# Nanobody design against tRNA 2-thiouridine synthesizing protein A

The target is tRNA 2-thiouridine synthesizing protein A from Aquisalimonas: MTSHFDRELDVTGLNCPLPILRTKRELVRMDAGQVLRVMATDPHAVIDFLAFTEKTANRMVDYWDTDGIYYFLVEKAD

The starting nanobody, numbered sequentially along its chain: QVQLVESGGGPVEAGGSLRLSCAASGRVNPGMDMAWFRQAPGKEREFLSVLRWFLNRTSIADSVKGRFTMSRDPAKITVYLQMNGLKPEDTAVYYCAARLMGRGPGHYEAEDFDDWGQGTQVTVSS

This is the structural model for those sequences.
């Protein structure tokens, strides 16, 4: 199931840098291998989340947009 | 705007193989998808495959699965379509397409893609 997630984080309505900061905070509370689904509306979030997962060990499982909402599936690293 | 240039088309005998290339330039970004479509005369553009660049993940249409394979060269920002076991019904203009945001599974319509190459003709003789 490619859409599996363990926790969900709604950061819609928030702008850079808040979506990433909230995501980092939530990931701290998660176990390795768990997947966080993040929902954002800031268009800059796309570049920010790709860069975030590229610069850290957290893995981008998938990403997409629907109806003005950007979704990111981020797997917590060890 | 992503600029797309296809190459590698041409005539080929039935049962033969071709490799198409599509080089991307301009406003590329790592979150983009690149895809192959084809259009036979009098038909709509048919989805063949898509590569999600950041994930290096491909999906391929059932109609060509097992015969066509999509891959990339990240150093050249280029995708390939390897076509084996070609048949006369594969005769078409093959197009490369790109979109700046990957949309996940189920978004394989021509309308889901923003930028297109000019196409390369593949003609399969019997």
């Amino acid at each position: 199931m490619t859409s599996h997630f363990d926790r969900e984080l709604d950061v819609t309505g928030l702008n850079c840098p808040l979506p990433i900061l909230r995501t980092k905070r939530e990931l701290v509370r998660m176990d390795a291998g768990q997947v966080l689904r993040v929902m954002a509306t800031d268009p800059h979030a796309v570049i920010d989340f790709l860069a975030f997962t590229e610069k850290t060990a957290n893995r981008m499982v998938d990403y997409w947009d629907t109806d003005g909402i950007y979704y990111f599936l981020v797997e917590k690293a060890d | 705007q992503v600029q797309l240039v296809e190459s590698g088309g041409g005539p080929v005998e039935a049962g033969g193989s071709l490799r198409l290339s599509c080089a991307a330039s301009g406003r590329v970004n790592p979150g983009m998808d690149m895809a192959w479509f084809r259009q036979a005369p009098g038909k709509e553009r048919e989805f063949l495959s898509v590569l999600r660049w950041f994930l290096n993940r491909t999906s391929i249409a059932d109609s060509v699965k097992g015969r066509f394979t999509m891959s990339r060269d990240p150093a050249k920002i280029t995708v390939y379509l390897q076509m084996n076991g070609l048949k006369p019904e594969d005769t078409a203009v093959y197009y490369c397409a790109a979109r700046l945001m990957g949309r996940g599974p189920g978004h394989y319509e021509a309308e889901d893609f923003d930028d297109w190459g000019q196409g390369t003709q593949v003609t399969v003789s019997s």

All structures and binding effects here are computational predictions, with no experimental measurements behind them.

## Round 1

What do L55->S in the binder's CDR2 and R103->E in its CDR3 do to the starting design?

Prediction: The modelled interaction gets much weaker, so the starting design remains the template. There, L55 rests against the target's M60, D62 and Y63, while R103 only grazes target W64 and D65. The variant has no reliable docking position. Serine gives up hydrophobic surface and glutamate may put a negative charge near D65; either could be responsible.

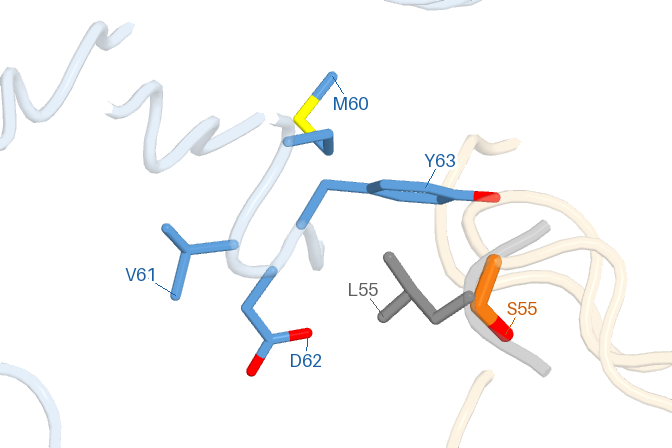
L55->S near target M60, V61, D62 and Y63, with the old side chain in gray, the new one in orange and target residues in blue. Here and below, any dashes link polar atoms that lie close in one sampled model; a bond that most other predictions lack is treated as absent in the text.

## Round 2

How does the binder respond to G102->P in CDR3?

Prediction: It is a better predicted binder and becomes the template. Glycine only brushes the target strand at Y63, W64 and D65. Proline packs against Y63, and its backbone forms a hydrogen bond with that of D65. Its ring probably helps by adding nonpolar surface and restraining the loop in a shape suited to the strand.

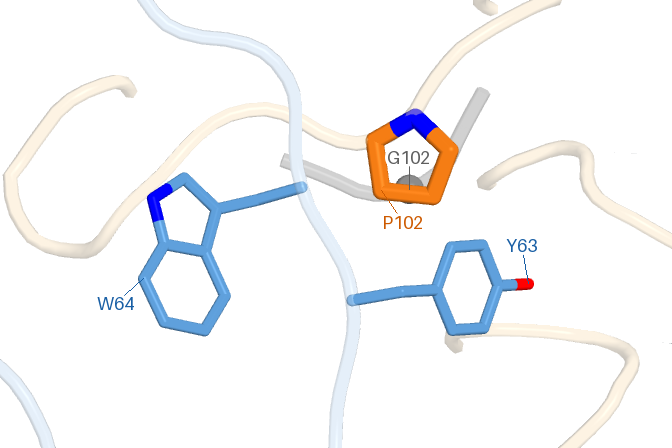
G102->P beside target Y63 and W64.

## Round 3

What happens with P102->W at the same position?

Prediction: The swap is expected to reduce affinity, and proline stays. Tryptophan lies against target W64, but proline's contact with Y63 and backbone bond to D65 are gone. Binder R52 also stops packing against Y63. The bulky side chain seems to disturb the loop's close approach to the strand.

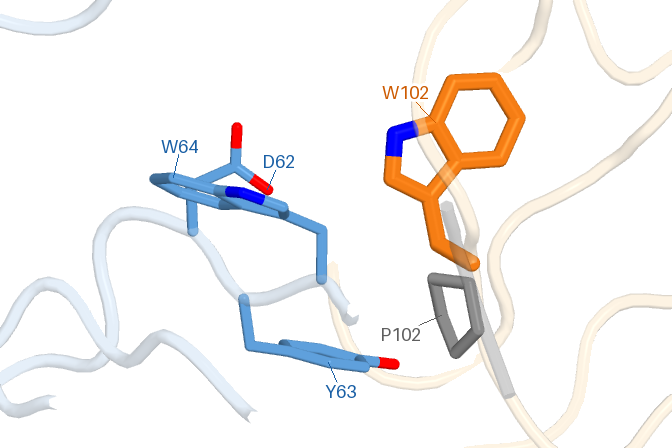
P102->W with target D62, Y63 and W64.

## Round 4

What is the effect of pairing M101->I with R103->W in CDR3?

Prediction: The variant is predicted to bind far more weakly, and both swaps are dropped. In the template, M101 nestles among target V46, Y63, W64, D65 and Y70, whereas R103 is peripheral. The variant cannot be placed with confidence. Branched isoleucine may fit less well than flexible methionine, although the added tryptophan could also be the cause.

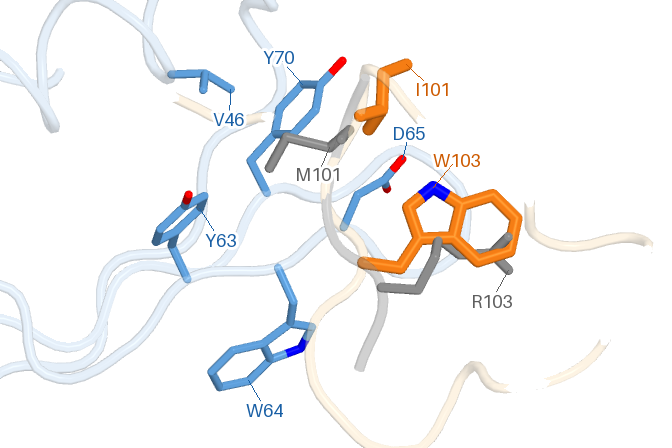
M101->I and R103->W, overlaid on the earlier pose, near target V46, Y63, W64, D65 and Y70.

## Round 5

What does G31->S change in CDR1?

Prediction: This swap is predicted to strengthen binding and joins the template. Glycine and serine both make a backbone hydrogen bond to target Y63, so that contact does not explain the gain. Serine is less flexible and may steady the loop while remaining small enough to fit.

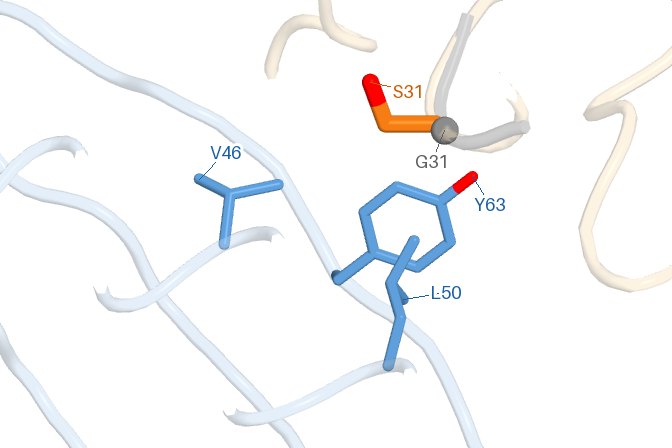
G31->S near target V46, L50 and Y63.

## Round 6

How do R52->N and L55->M fare together in CDR2?

Prediction: They give a much poorer predicted binder, leaving the template as it is. Binder R52 forms a salt bridge with target D62 and leans on Y63, while L55 covers target M60 and Y63. No dependable complex emerges for the variant. Methionine stays hydrophobic, but asparagine lacks arginine's charge and reach, making it the likelier, though unconfirmed, cause.

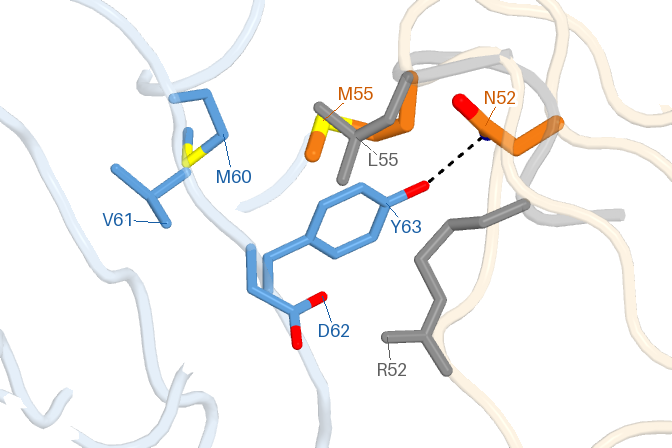
L55->M and R52->N by target M60, V61, D62 and Y63.

## Round 7

What follows from F54->W in CDR2?

Prediction: The modelled interaction gets considerably weaker, so phenylalanine is retained. F54 spans L50 and E54 on a target helix and M60 and Y63 on the neighboring strand. Tryptophan loses M60 while keeping the others, and binder R57 ends up near the like-charged target R59. The larger ring may shift CDR2 into a less favorable position.

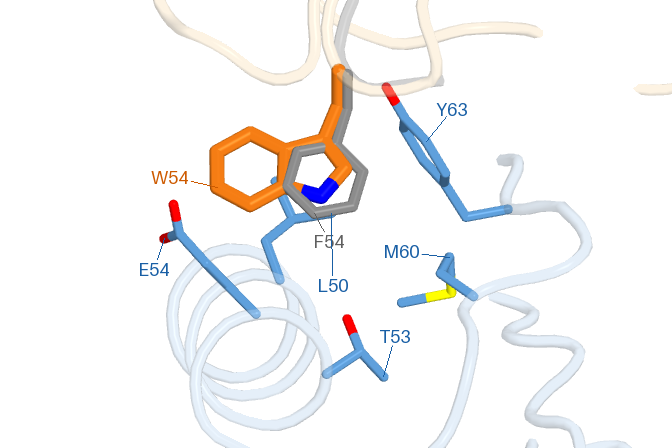
F54->W among target L50, T53, E54, M60 and Y63.

## Round 8

How does the template take S31->V in CDR1 with R52->W in CDR2?

Prediction: The pair is expected to reduce affinity sharply and is not adopted. In the template, S31 hydrogen-bonds through its backbone to target Y63, and R52 engages D62 and Y63. The variant's binding position is uncertain. Tryptophan cannot supply the salt bridge and valine could crowd CDR1, but their effects cannot be separated.

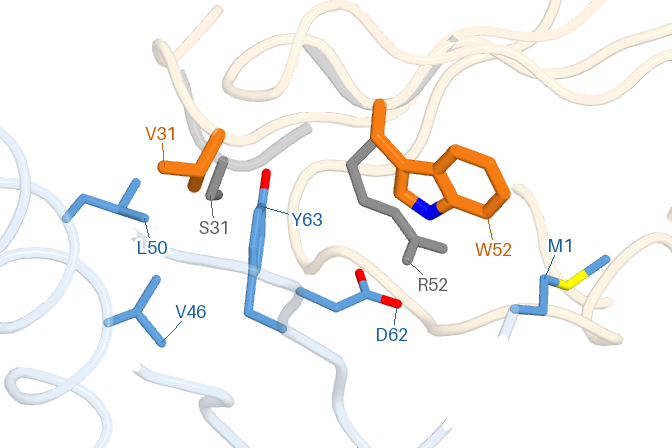
S31->V and R52->W, overlaid on the earlier pose, with target V46, L50, D62 and Y63.

## Round 9

What comes of R99->V and R103->K in CDR3?

Prediction: The variant is predicted to bind more tightly, and both swaps enter the template. Position 99 has no consistent target contact before or after. Where R103 skims target W64 and D65, K103 makes a backbone hydrogen bond to T66, and binder P105 now packs against W64. This suggests that the loop settles differently, though neither swap alone can take the credit.

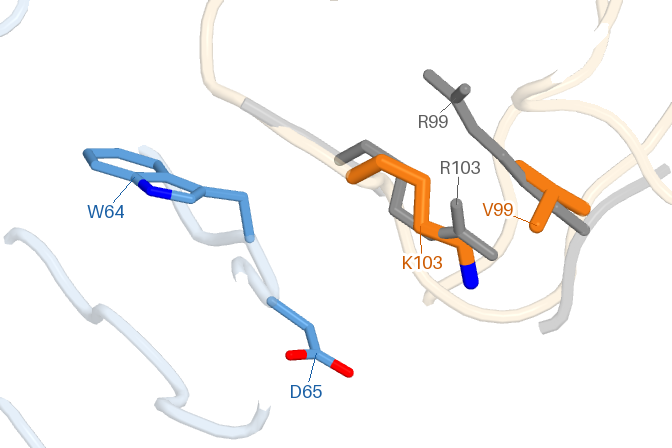
R103->K and R99->V, with target W64 and D65.

## Round 10

Where does M101->F in CDR3 leave the design?

Prediction: It is predicted to weaken binding greatly, so methionine stays. Phenylalanine keeps methionine's contacts with target V46, Y63, W64 and D65 and also reaches Y70, but binder R52 loses its packing against Y63. A rigid ring may fit this site only by displacing its surroundings. Touching more of the target need not mean a better fit.

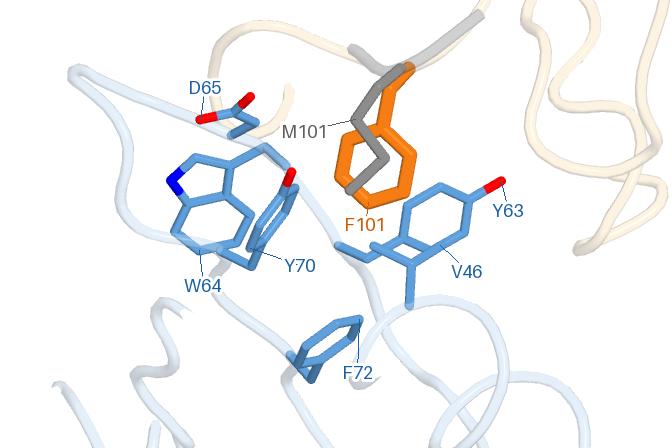
M101->F amid target V46, Y63, W64, D65, Y70 and F72.

## Round 11

What does L55->F do in CDR2?

Prediction: Modelled binding is essentially unchanged, and the template keeps leucine. Both side chains contact target M60 and Y63. Phenylalanine adds V61, while binder R57 loses its salt bridge to target D62. The gain and loss may offset each other, and this position appears to have room for a larger hydrophobic group.

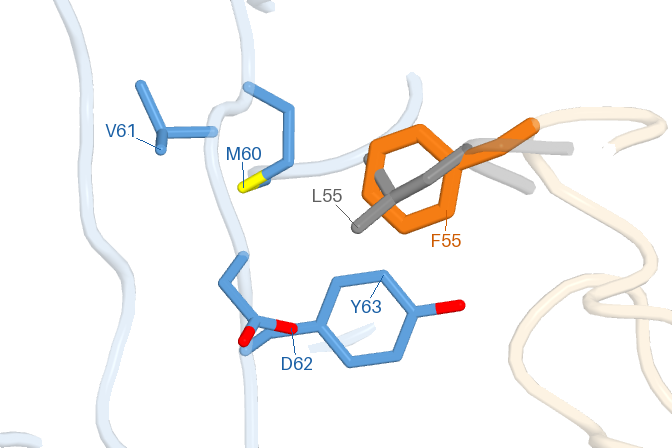
L55->F alongside target M60, V61, D62 and Y63.

## Round 12

What results from S31->N in CDR1 together with P102->A in CDR3?

Prediction: The result is a poorer predicted binder, and neither swap is kept. Asparagine preserves the backbone bond to target Y63 but packs against L50 instead of Y63. Alanine retains the backbone bond to D65 while giving up proline's contacts with Y63 and W64.

Binder K103 gains a salt bridge to D65, but R52 loses its Y63 packing and R57 its bridge to D62. Reduced coverage of the target's aromatic rings plausibly outweighs the gains, with each swap's share unknown.

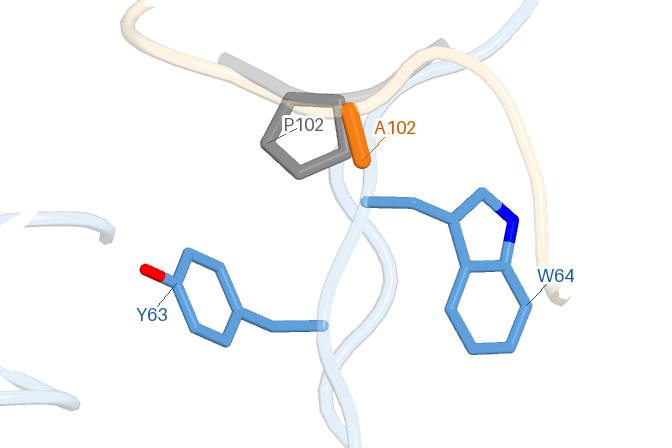
P102->A next to target Y63 and W64.

## Round 13

What about T58->V in CDR2 combined with L100->A in CDR3?

Prediction: Together they are expected to enhance affinity, and the variant becomes the template. Neither position touches the target consistently, before or after, so contacts offer no explanation. Each lies next to a binder residue that does, R57 or M101, and an indirect effect on loop shape is possible.

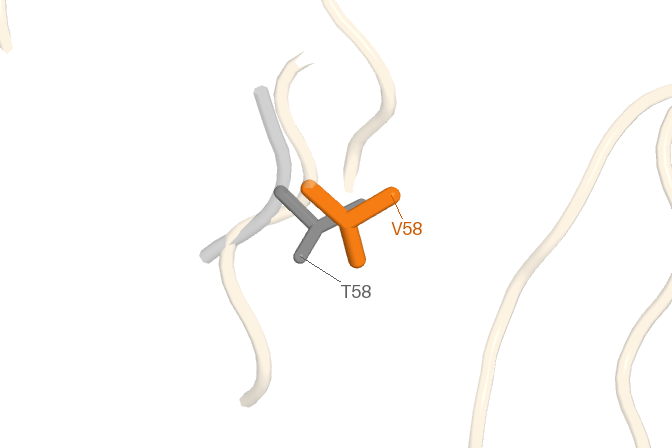
T58->V, with no target residue close enough to be drawn.

## Round 14

How do R52->M in CDR2 and P105->K in CDR3 affect the design?

Prediction: The variant is predicted to bind much more weakly and is set aside. The template's R52 pairs with target D62 and rests on Y63, while P105 lies against W64. The variant yields no trustworthy arrangement on the target. Methionine removes the charge and lysine the rigid ring. Every R52 replacement tried ends this way, which points to the salt bridge, although each comes with a second swap.

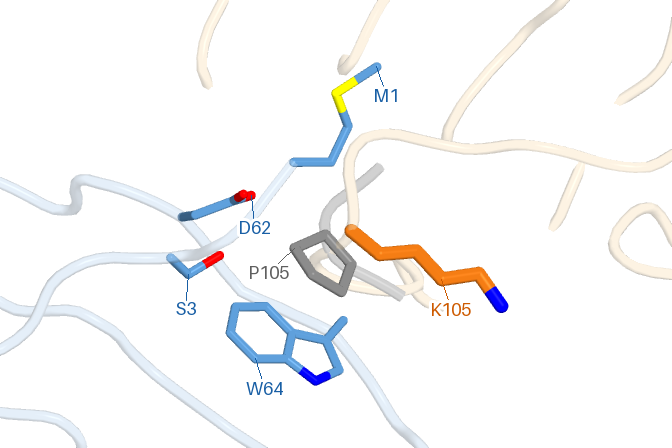
P105->K, overlaid on the earlier pose, near target M1, S3, D62 and W64.

## Round 15

What happens when F54->L and L55->F are combined in CDR2?

Prediction: The modelled interaction gets far weaker, and the template is unchanged. Leucine at 54 touches only target Y63, losing L50, E54 and M60, and binder P30 also leaves L50. F55 keeps M60 and Y63 and adds V61 and D62. Since L55->F alone makes little difference in round 11, the likely cause is F54->L and the lost contact with the helix.

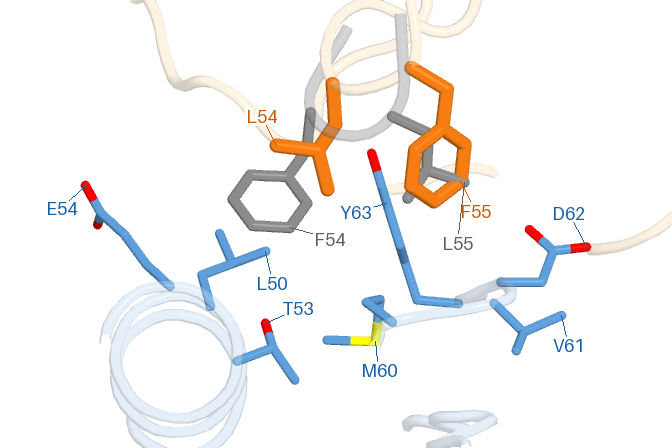
L55->F and F54->L with target L50, E54, M60, D62 and Y63.

## Round 16

How does P102->M fare in CDR3?

Prediction: It is predicted to weaken binding substantially, so proline remains. Methionine keeps the backbone bond to target D65 but loses the packing against Y63 and W64. Binder R52 trades its packing on Y63 for a hydrogen bond to that residue's backbone, while binder P30 and M101 gain target I47 and Y70, respectively. These additions apparently cannot replace proline's compact fit and restraint on the loop.

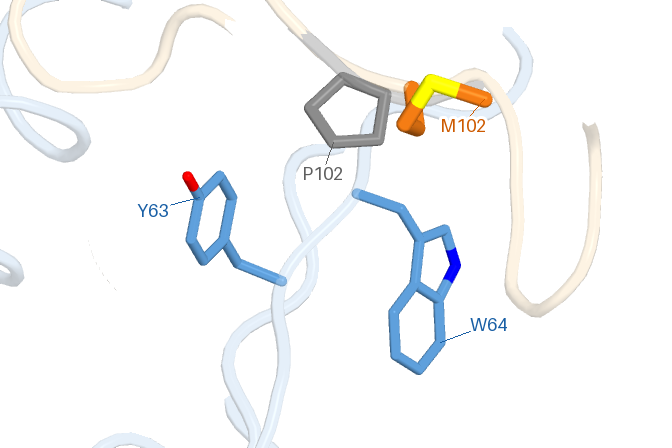
P102->M beside target Y63 and W64.

## The resulting design

The best design is the template from round 13, carrying G31->S, T58->V, R99->V, L100->A, G102->P and R103->K. It is a far better predicted binder than the starting nanobody, and its interface is modelled with confidence.

Its sequence is: QVQLVESGGGPVEAGGSLRLSCAASGRVNPSMDMAWFRQAPGKEREFLSVLRWFLNRVSIADSVKGRFTMSRDPAKITVYLQMNGLKPEDTAVYYCAAVAMPKGPGHYEAEDFDDWGQGTQVTVSS

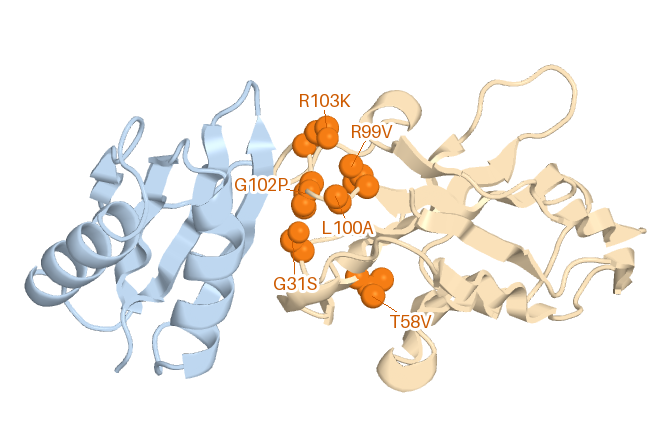
The whole final complex, with the target in pale blue, the binder in pale orange and side chains that differ from the start as orange spheres.

## What does this target want from a binder?

The predictions favor close coverage of the target strand from M60 to T66, centered on Y63, and of the adjacent helix at V46, L50 and E54.

In the binder's CDR2, they favor arginine at 52 to pair with target D62 and pack against Y63, phenylalanine at 54 to span helix and strand, and leucine or phenylalanine at 55. R57 also pairs with D62 but seems more dispensable. In CDR1, small S31 suits target Y63, with P30 against L50.

In CDR3, they favor flexible methionine at 101 and proline at 102, which packs against target Y63 and W64 and bonds to the D65 backbone. K103 and P105 extend the interface to T66 and W64. V58, V99 and A100 lack steady target contacts and, like K103, are supported only as parts of paired swaps.

The predictions argue against changing the size of F54, putting phenylalanine at 101 or replacing P102, and, less directly, against removing R52's charge. New contacts are a poor trade when they disturb the packing around target Y63.